# Nanobody design against Sulfobacillus DsrE

The target is the sulfur reduction protein DsrE from Sulfobacillus, or possibly one domain of it.

Target sequence: MAKLLVLIVSGPNDPAKVKAGLGFSIVSQQSEQVDDVKICFFADGVEVLAPGAIQPFESLIHKVQELGIFTMACQLHAEQKHLDDVIRKEQPTIDLHYVGEDLVKALTEGYQFVSF

Starting nanobody, numbered sequentially along the chain: QVQLQESGGGLVQPGGSLRLSCAASGSDLNIDYMGWYRQTPGNQRELVATITSGGLTAYADSLKGRFTISRENAENTVYLQMNSLKPEDTAIYYCKYKIQVARIINIVYWGQGTQVTVSS

Modelled complex:
């Protein structure tokens, strides 16, 4: 059965793609055909988590958290956008880390990647 | 390496109750997530309930509070209390564990299933 890693690379200016990635993660977590789901906010996607930008996505993010979907955000991209401190403080359930090695390991451990 | 053992299934009359349990063999398991699924003949397994390592629970909408999931961390065991059972609850019930083996990497285990039959 599949293990899924959902990369959200689109920022808040493309809300349809962000919502599609979060929605697909929710559907996939509940499917018996998918063993595990991880979400990574990556590139412009880290901007989704910023105060002032997150509101259109809050209901989906709350559902993601309710279902126990592990959610991370790239610390490097957050630092480059000066969002790392505020994301760490305001989104404590999201794992803010340097994700490069984690993503390579997920690839080698059979996670299938899908980007939005 | 990890083996899951379900128990507690059986025959029960409508309106009755059963408590399912599922224990994981092994020591020092980092259990991220536990869940119960059920399957009727000819259908896919459907989610019943899940519980995270932090105790956050989620339930299938159709079950409307008749079922309660809980966990005992010291024994690597998850429970499903099923009350007010109906014939449509008849199914094979499977437990599912997600074991964290690296920072973002889980390995998933399924139990062999236990039959629940609700019939007069």
């Amino acid at each position: 059965m599949a293990k899924l890693l959902v990369l959200i690379v689109s920022g808040p200016n493309d809300p349809a793609k962000v919502k599609a990635g979060l929605g697909f993660s929710i559907v996939s977590q509940q499917s018996e055909q998918v063993d595990d789901v991880k979400i990574c906010f990556f590139a412009d996607g880290v901007e989704v988590l910023a105060p002032g930008a997150i509101q259109p996505f809050e209901s989906l993010i709350h559902k993601v958290q309710e279902l126990g979907i592990f959610t991370m955000a790239c610390q490097l991209h957050a630092e480059q956008k000066h969002l790392d401190d505020v994301i760490r403080k305001e989104q404590p359930t999201i794992d803010l880390h340097y994700v490069g090695e984690d993503l390579v390991k997920a690839l080698t451990e059979g996670y299938q990647f899908v980007s939005f | 390496q990890v083996q899951l053992q379900e128990s507690g299934g059986g025959l029960v009359q409508p309106g009755g109750s059963l408590r399912l349990s599922c224990a994981a063999s092994g020591s020092d398991l980092n259990i991220d997530y536990m869940g119960w699924y059920r399957q009727t003949p000819g259908n896919q397994r459907e989610l019943v309930a899940t519980i995270t390592s932090g105790g956050l629970t989620a339930y299938a909408d159709s079950l409307k509070g008749r079922f309660t999931i809980s966990r005992e961390n010291a024994e690597n065991t998850v429970y499903l209390q099923m009350n007010s059972l109906k014939p449509e609850d008849t199914a094979i019930y499977y437990c599912k564990y997600k074991i964290q083996v690296a920072r973002i990497i889980n390995i998933v285990y399924w139990g062999q299933g236990t039959q629940v039959t609700v019939s007069s």

All structures and binding changes here are computed predictions, not laboratory measurements.

## Trial 1: K98Y

The K98Y variant is predicted to be a far weaker binder than the parent sequence. In CDR3, K98 forms a salt bridge with target D36 and a hydrogen bond to target Q29. With tyrosine the model finds no reliable docking, probably because a neutral ring cannot replace the charge pairing.

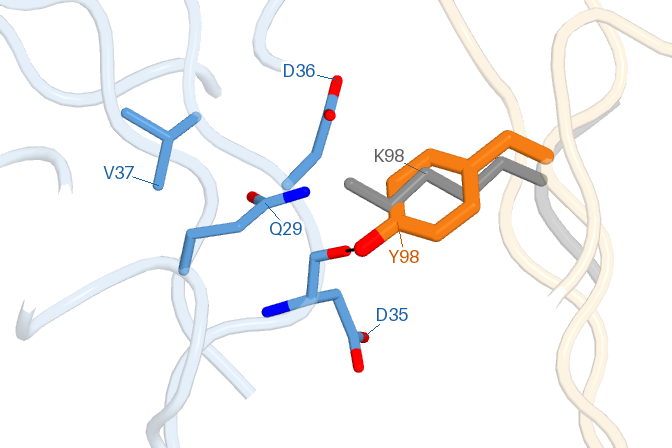
K98Y near target Q29, D35, D36 and V37, with the old side chain gray, the new one orange and target residues blue. Dashes in these pictures mark polar contacts in a single prediction; the description keeps to bonds found in a majority of the models.

## Trial 2: I104R

In simulations of the complex, I104R is predicted to bind much less favorably than the parent sequence. I104, also in CDR3, rests against target F70, M72 and D102. Arginine could in principle pair with that aspartate, yet no dependable complex emerges. A long, charged side chain seems ill suited to the nonpolar surface of F70 and M72.

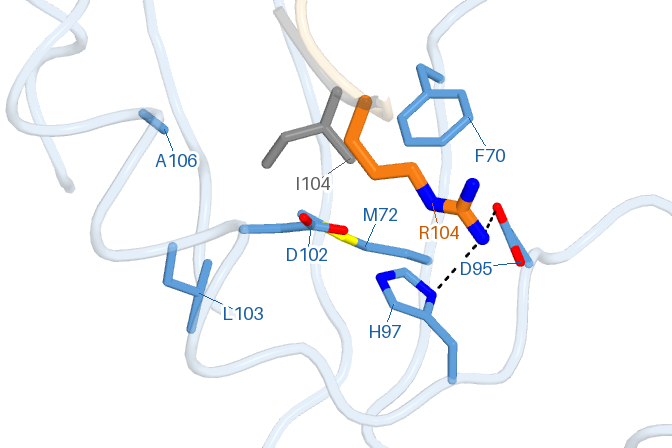
I104R among target F70, M72, D95, H97 and D102.

## Trial 3: T57Y

Carrying T57Y, the nanobody is expected to bind about as well as the parent sequence, which stays unchanged. Threonine and tyrosine at this CDR2 position both just graze target E66, so the larger side chain apparently has little to engage.

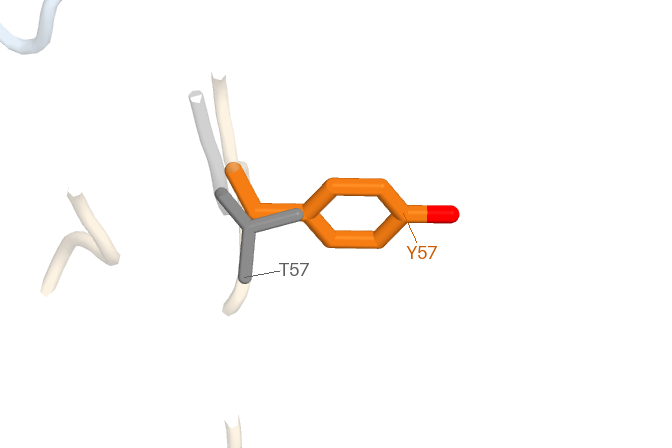
T57Y, with no target residue near enough to be drawn.

## Trial 4: R103H

Against the parent sequence, R103H likely loses heavily on predicted binding. CDR3's R103 forms salt bridges with target D95 and D102, and both lies against and hydrogen bonds to target H97. Histidine is shorter and mostly neutral, which may be why the model can no longer place the nanobody with confidence.

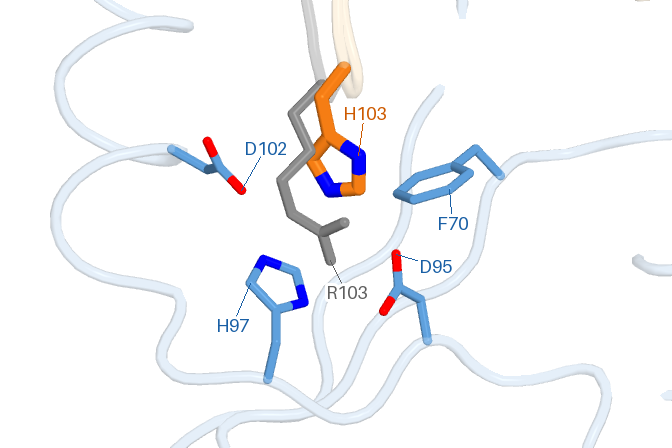
R103H beside target F70, D95, H97 and D102.

## Trial 5: N106D

The N106D variant is a far weaker binder than the parent sequence in the prediction. N106 in CDR3 sits against target D36 while its backbone hydrogen bonds to target K3 and Y111. With aspartate, the docking becomes uncertain. The shape hardly changes, so repulsion from target D36 is a plausible cause.

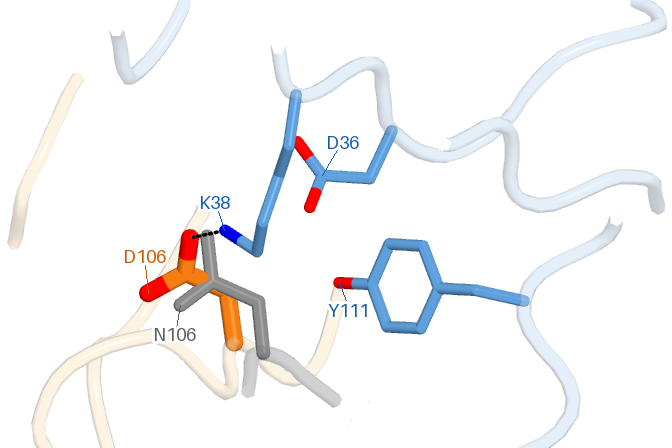
N106D next to target D36, K38 and Y111.

## Trial 6: I104W

Modelled with the target, I104W is expected to bind far less favorably than the parent sequence. No trustworthy arrangement replaces the isoleucine's fit against target F70, M72 and D102. Tryptophan is hydrophobic but bulky, so together with I104R this suggests that the site has a size limit.

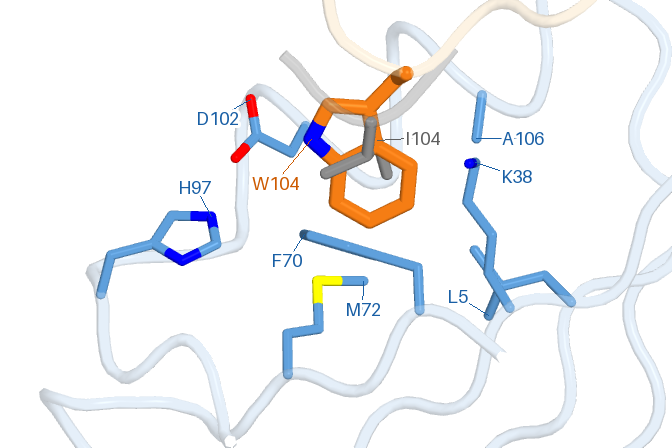
I104W surrounded by target L5, K38, F70, M72, H97, D102 and A106.

## Trial 7: Y33L

With Y33L, the nanobody is predicted to bind better than the parent sequence, and this variant becomes the new parent. The CDR1 tyrosine only brushes target Q29 and L67, and leucine is similarly marginal, adding a light touch on target G68.

The larger changes are elsewhere. Framework R45 gains a salt bridge with target E32, and framework L47 settles against target Q30. Meanwhile, binder Q44 leaves target E32, binder K96 loses its hydrogen bond to the target D35 backbone, and the binder N106 backbone loses its bond to target K3. The smaller side chain may let the framework seat more comfortably.

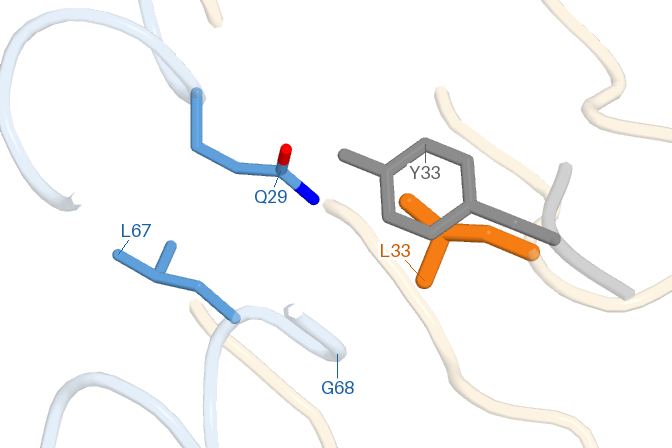
Y33L near target Q29, L67 and G68.

## Trial 8: R103I

R103I likely loses to the parent sequence by a wide margin in computed binding. Arginine here pairs with target D95 and D102 and leans on target H97, whereas isoleucine yields no convincing complex. As with histidine, the missing reach and positive charge are the likely problem.

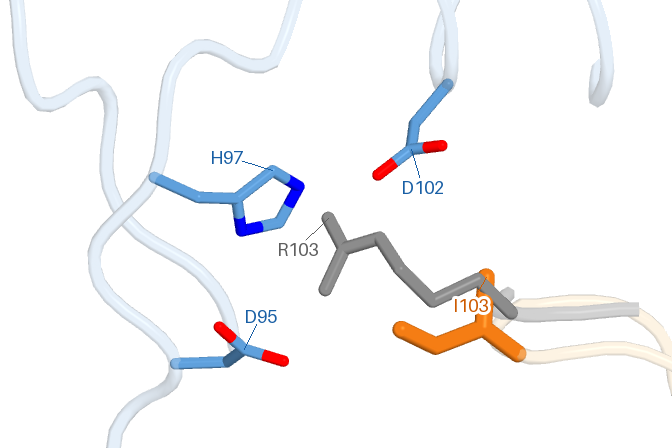
R103I facing target D95, H97 and D102.

## Trial 9: L56V

Set against the parent sequence, L56V is predicted to be a weaker binder. L56 in CDR2 skims target Q65 and E66, while valine makes firmer contact with E66 alone. The contacts do not explain the decline.

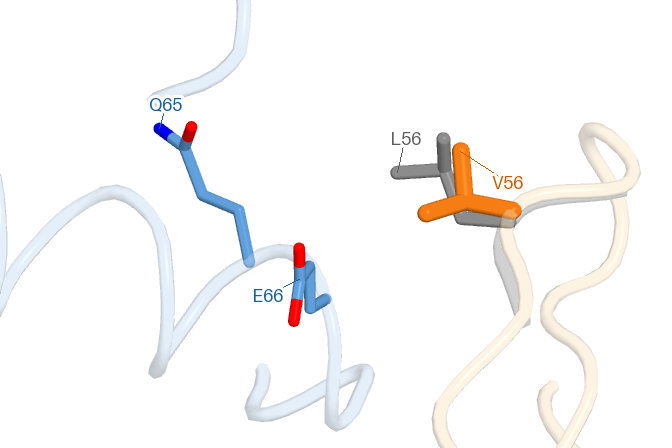
L56V beside target Q65 and E66.

## Trial 10: L56Y

In the simulated complex, L56Y is predicted to bind less favorably than the parent sequence. Tyrosine turns leucine's light touch into close contact with target Q65 and E66, including a hydrogen bond to Q65. However, binder R45 loses its salt bridge with target E32. As with valine, closer local contact brings no benefit, and here it may disturb the wider fit.

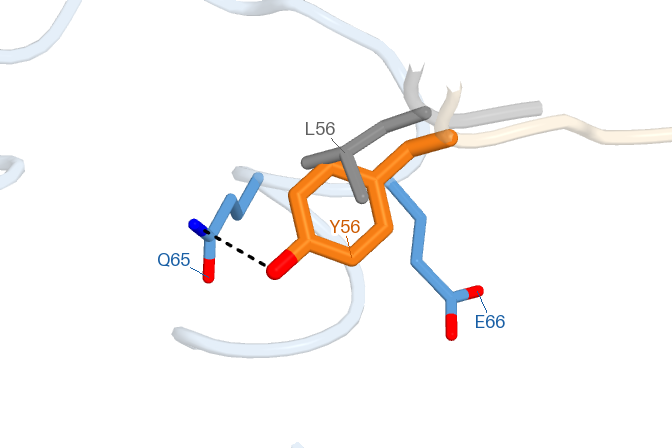
L56Y alongside target Q65 and E66.

## Trial 11: N106S

Carrying N106S, the nanobody is expected to bind better than the parent sequence, so the replacement is kept alongside Y33L. In the parent, N106 presses against target D36 and hydrogen bonds to target K38 and, through its backbone, target Y111. Serine keeps both bonds, restores the backbone bond to target K3 and drops the D36 contact.

Binder I104 also reaches target L103, although binder K98 loses its bond to target Q29 and binder R103 its salt bridge with target D102. A small, neutral hydrogen-bonding group probably lets the loop fit more snugly.

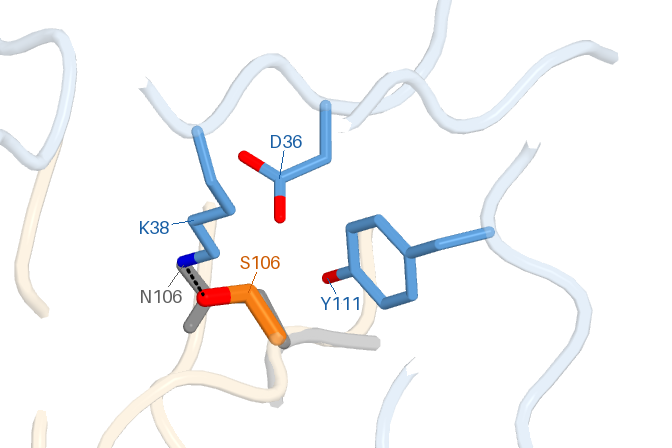
N106S among target D36, K38 and Y111.

## Trial 12: S106D

Against the parent sequence, S106D likely loses on modelled binding. Aspartate forms a salt bridge with target K38, but lies close to the like-charged target D36 and lacks serine's backbone bonds to target K3 and Y111. Binder R103 regains target D102, while binder I104 loses target L103. Repulsion and lost backbone bonding appear to outweigh the new charge pairs, consistent with N106D.

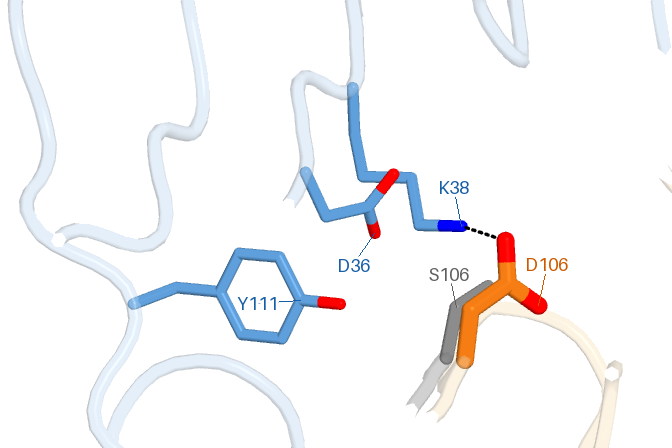
S106D with target D36, K38 and Y111.

## Trial 13: V108Y

The V108Y variant is computed to be a weaker binder than the parent sequence. V108 in CDR3 simply rests on target D35. Tyrosine contacts target D35 and D36, hydrogen bonding to the backbone of the former and to D36 as well.

The rest of the loop trades contacts. Binder K98, R103 and I104 gain polar links to target G68, D102 and K38, respectively, but binder K98, I104 and I105 lose packing with target D36, L103 and A106. The ring may nudge CDR3 out of its close fit.

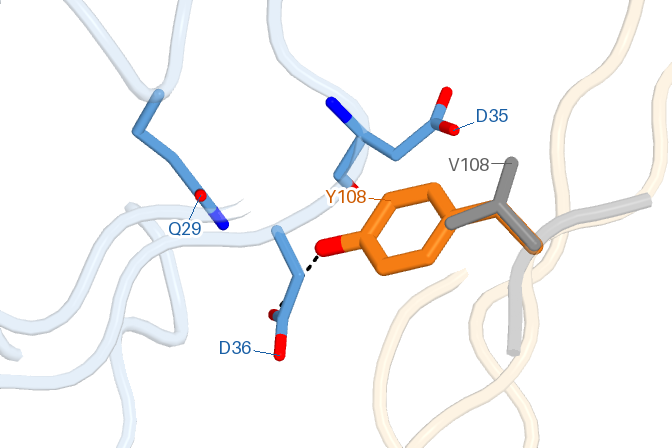
V108Y near target Q29, D35 and D36.

## Trial 14: T50V

In simulations, T50V is predicted to bind more favorably than the parent sequence, and it is carried forward with Y33L and N106S. The CDR2 threonine makes only glancing contact with target E66 and L67, whereas valine nestles against L67. Swapping a hydroxyl for a methyl preserves the shape and likely gives that leucine a better hydrophobic partner.

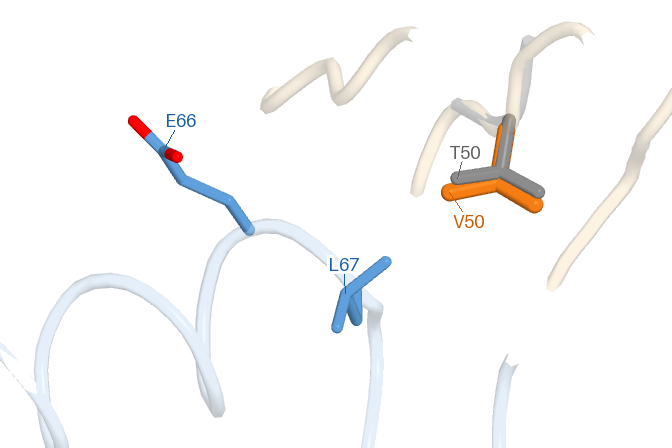
T50V next to target E66 and L67.

## Trial 15: K98V

With K98V, the nanobody is predicted to bind worse than the parent sequence. Valine hardly reaches target D36, where lysine has close contact and a salt bridge. Binder W110 gains a hydrogen bond to target D35, but binder R45 loses its salt bridge with target E32 and binder I105 its contact with target K105. Like K98Y, this points to a need for positive charge here.

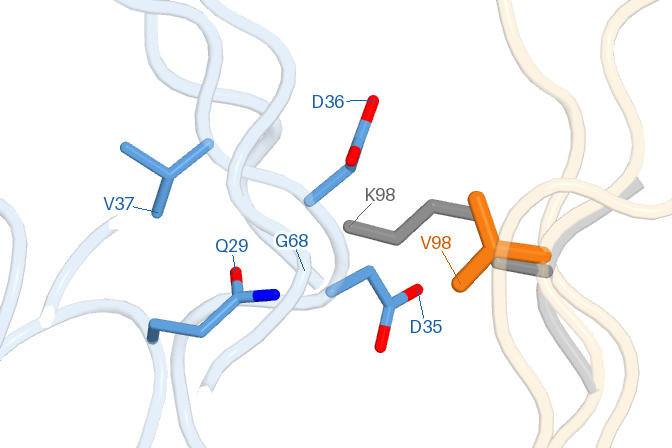
K98V near target Q29, D35, D36, V37 and G68.

## Trial 16: Y59F

Y59F likely ties with the parent sequence on predicted binding and is not adopted. Y59 in CDR2 has no persistent target contact, and phenylalanine only grazes target K63. The hydroxyl seems to matter little to the interface.

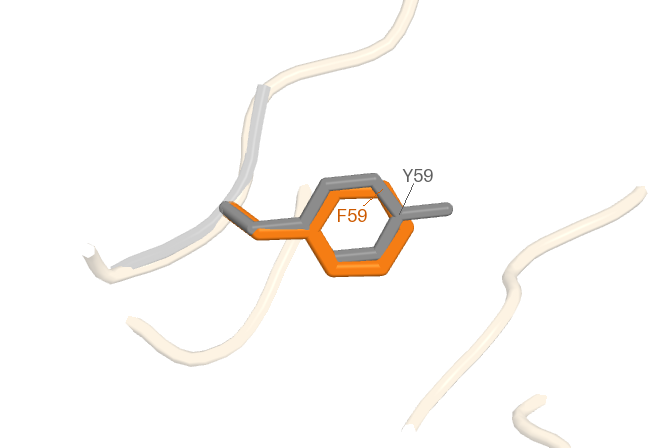
Y59F, with no target residue within drawing distance.

## Trial 17: K96S

Compared with the parent sequence, K96S is expected to be a weaker binder. In this parent, CDR3's K96 again hydrogen bonds to the backbone of target D35. Serine makes no lasting contact, presumably because it is too short. The framework also suffers: binder Y37 loses its hydrogen bond to the target Q29 backbone, and binder R45 its salt bridge with target E32.

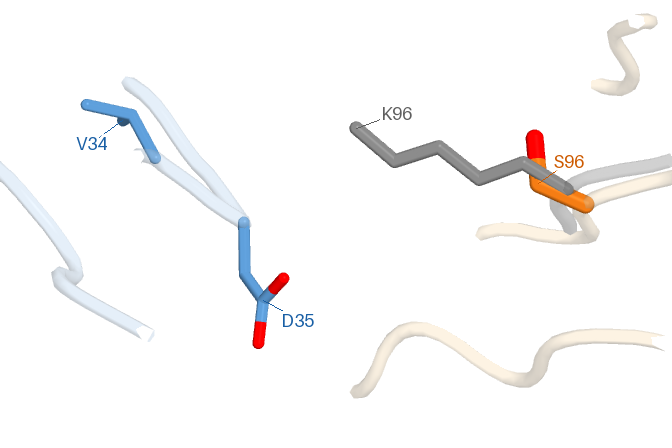
K96S beside target V34 and D35.

## Trial 18: L33N

In the modelled complex, L33N is predicted to bind less favorably than the parent sequence. Where leucine lightly touches target Q29, L67 and G68, asparagine sits against G68 and hydrogen bonds to its backbone. Yet binder Y37 and R45 lose their links to target Q29 and E32. Taken with Y33L, this suggests that the position matters mainly through how the framework seats.

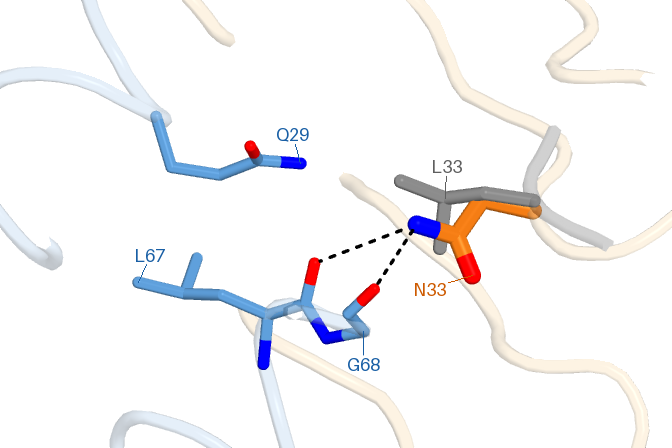
L33N by target Q29, L67 and G68.

## Trial 19: S106K

Carrying S106K, the nanobody is predicted to bind far worse than the parent sequence. Serine's hydrogen bonds to target K38 and Y111 give way to faint contacts with target D36, G68 and F70, and no salt bridge to D36 forms. Binder R103 regains target D102 and binder I104 engages target K38, but binder Y37, K98 and I104 lose interactions with target Q29, D36 and L103, respectively. Lysine is probably too long here, and target K38 may repel it.

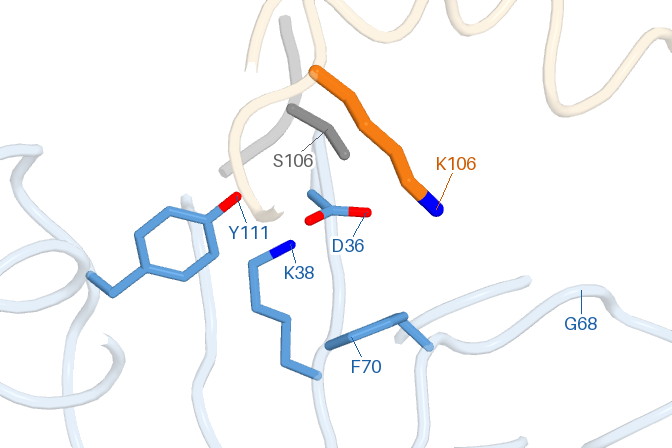
S106K among target D36, K38, G68, F70 and Y111.

## What the predictions favor

The best design overall is Y33L + T50V + N106S. It has a confidently modelled interface and is predicted to bind far better than the starting nanobody.

Final sequence: QVQLQESGGGLVQPGGSLRLSCAASGSDLNIDLMGWYRQTPGNQRELVAVITSGGLTAYADSLKGRFTISRENAENTVYLQMNSLKPEDTAIYYCKYKIQVARIISIVYWGQGTQVTVSS

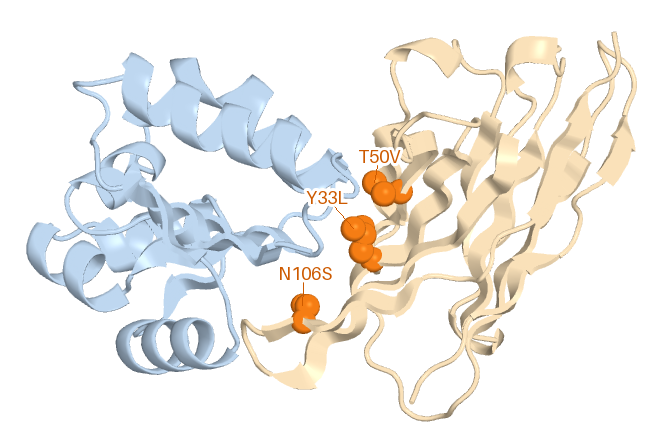
The whole final complex, with the target pale blue, the nanobody pale orange and side chains that differ from the start as orange spheres.

CDR3 carries much of the interface. The predictions favor long, positively charged side chains at binder positions 96, 98 and 103, facing the target D35 backbone, D36 and D95. Position 104 suits a compact hydrophobic residue against target F70, M72 and L103. Binder I105, never varied, covers target K105, A106, E109 and Y111. Position 106 does best small, neutral and able to hydrogen bond to target K38, and valine is preferred to tyrosine at 108.

Outside CDR3, the models favor valine at binder position 50 against target L67, and leucine at 33 and 56. Framework Y37, Q44, R45 and L47 hold target Q29, Q30 and E32, and losing the R45 salt bridge repeatedly accompanies weaker predicted binding. The replacements tried at binder positions 57 and 59 make little difference.

The predictions argue against removing the positive charges from CDR3, adding bulk at 104, or placing either charge at 106. They also discourage gaining a local hydrogen bond at the expense of the surrounding fit, as L56Y, V108Y and L33N illustrate.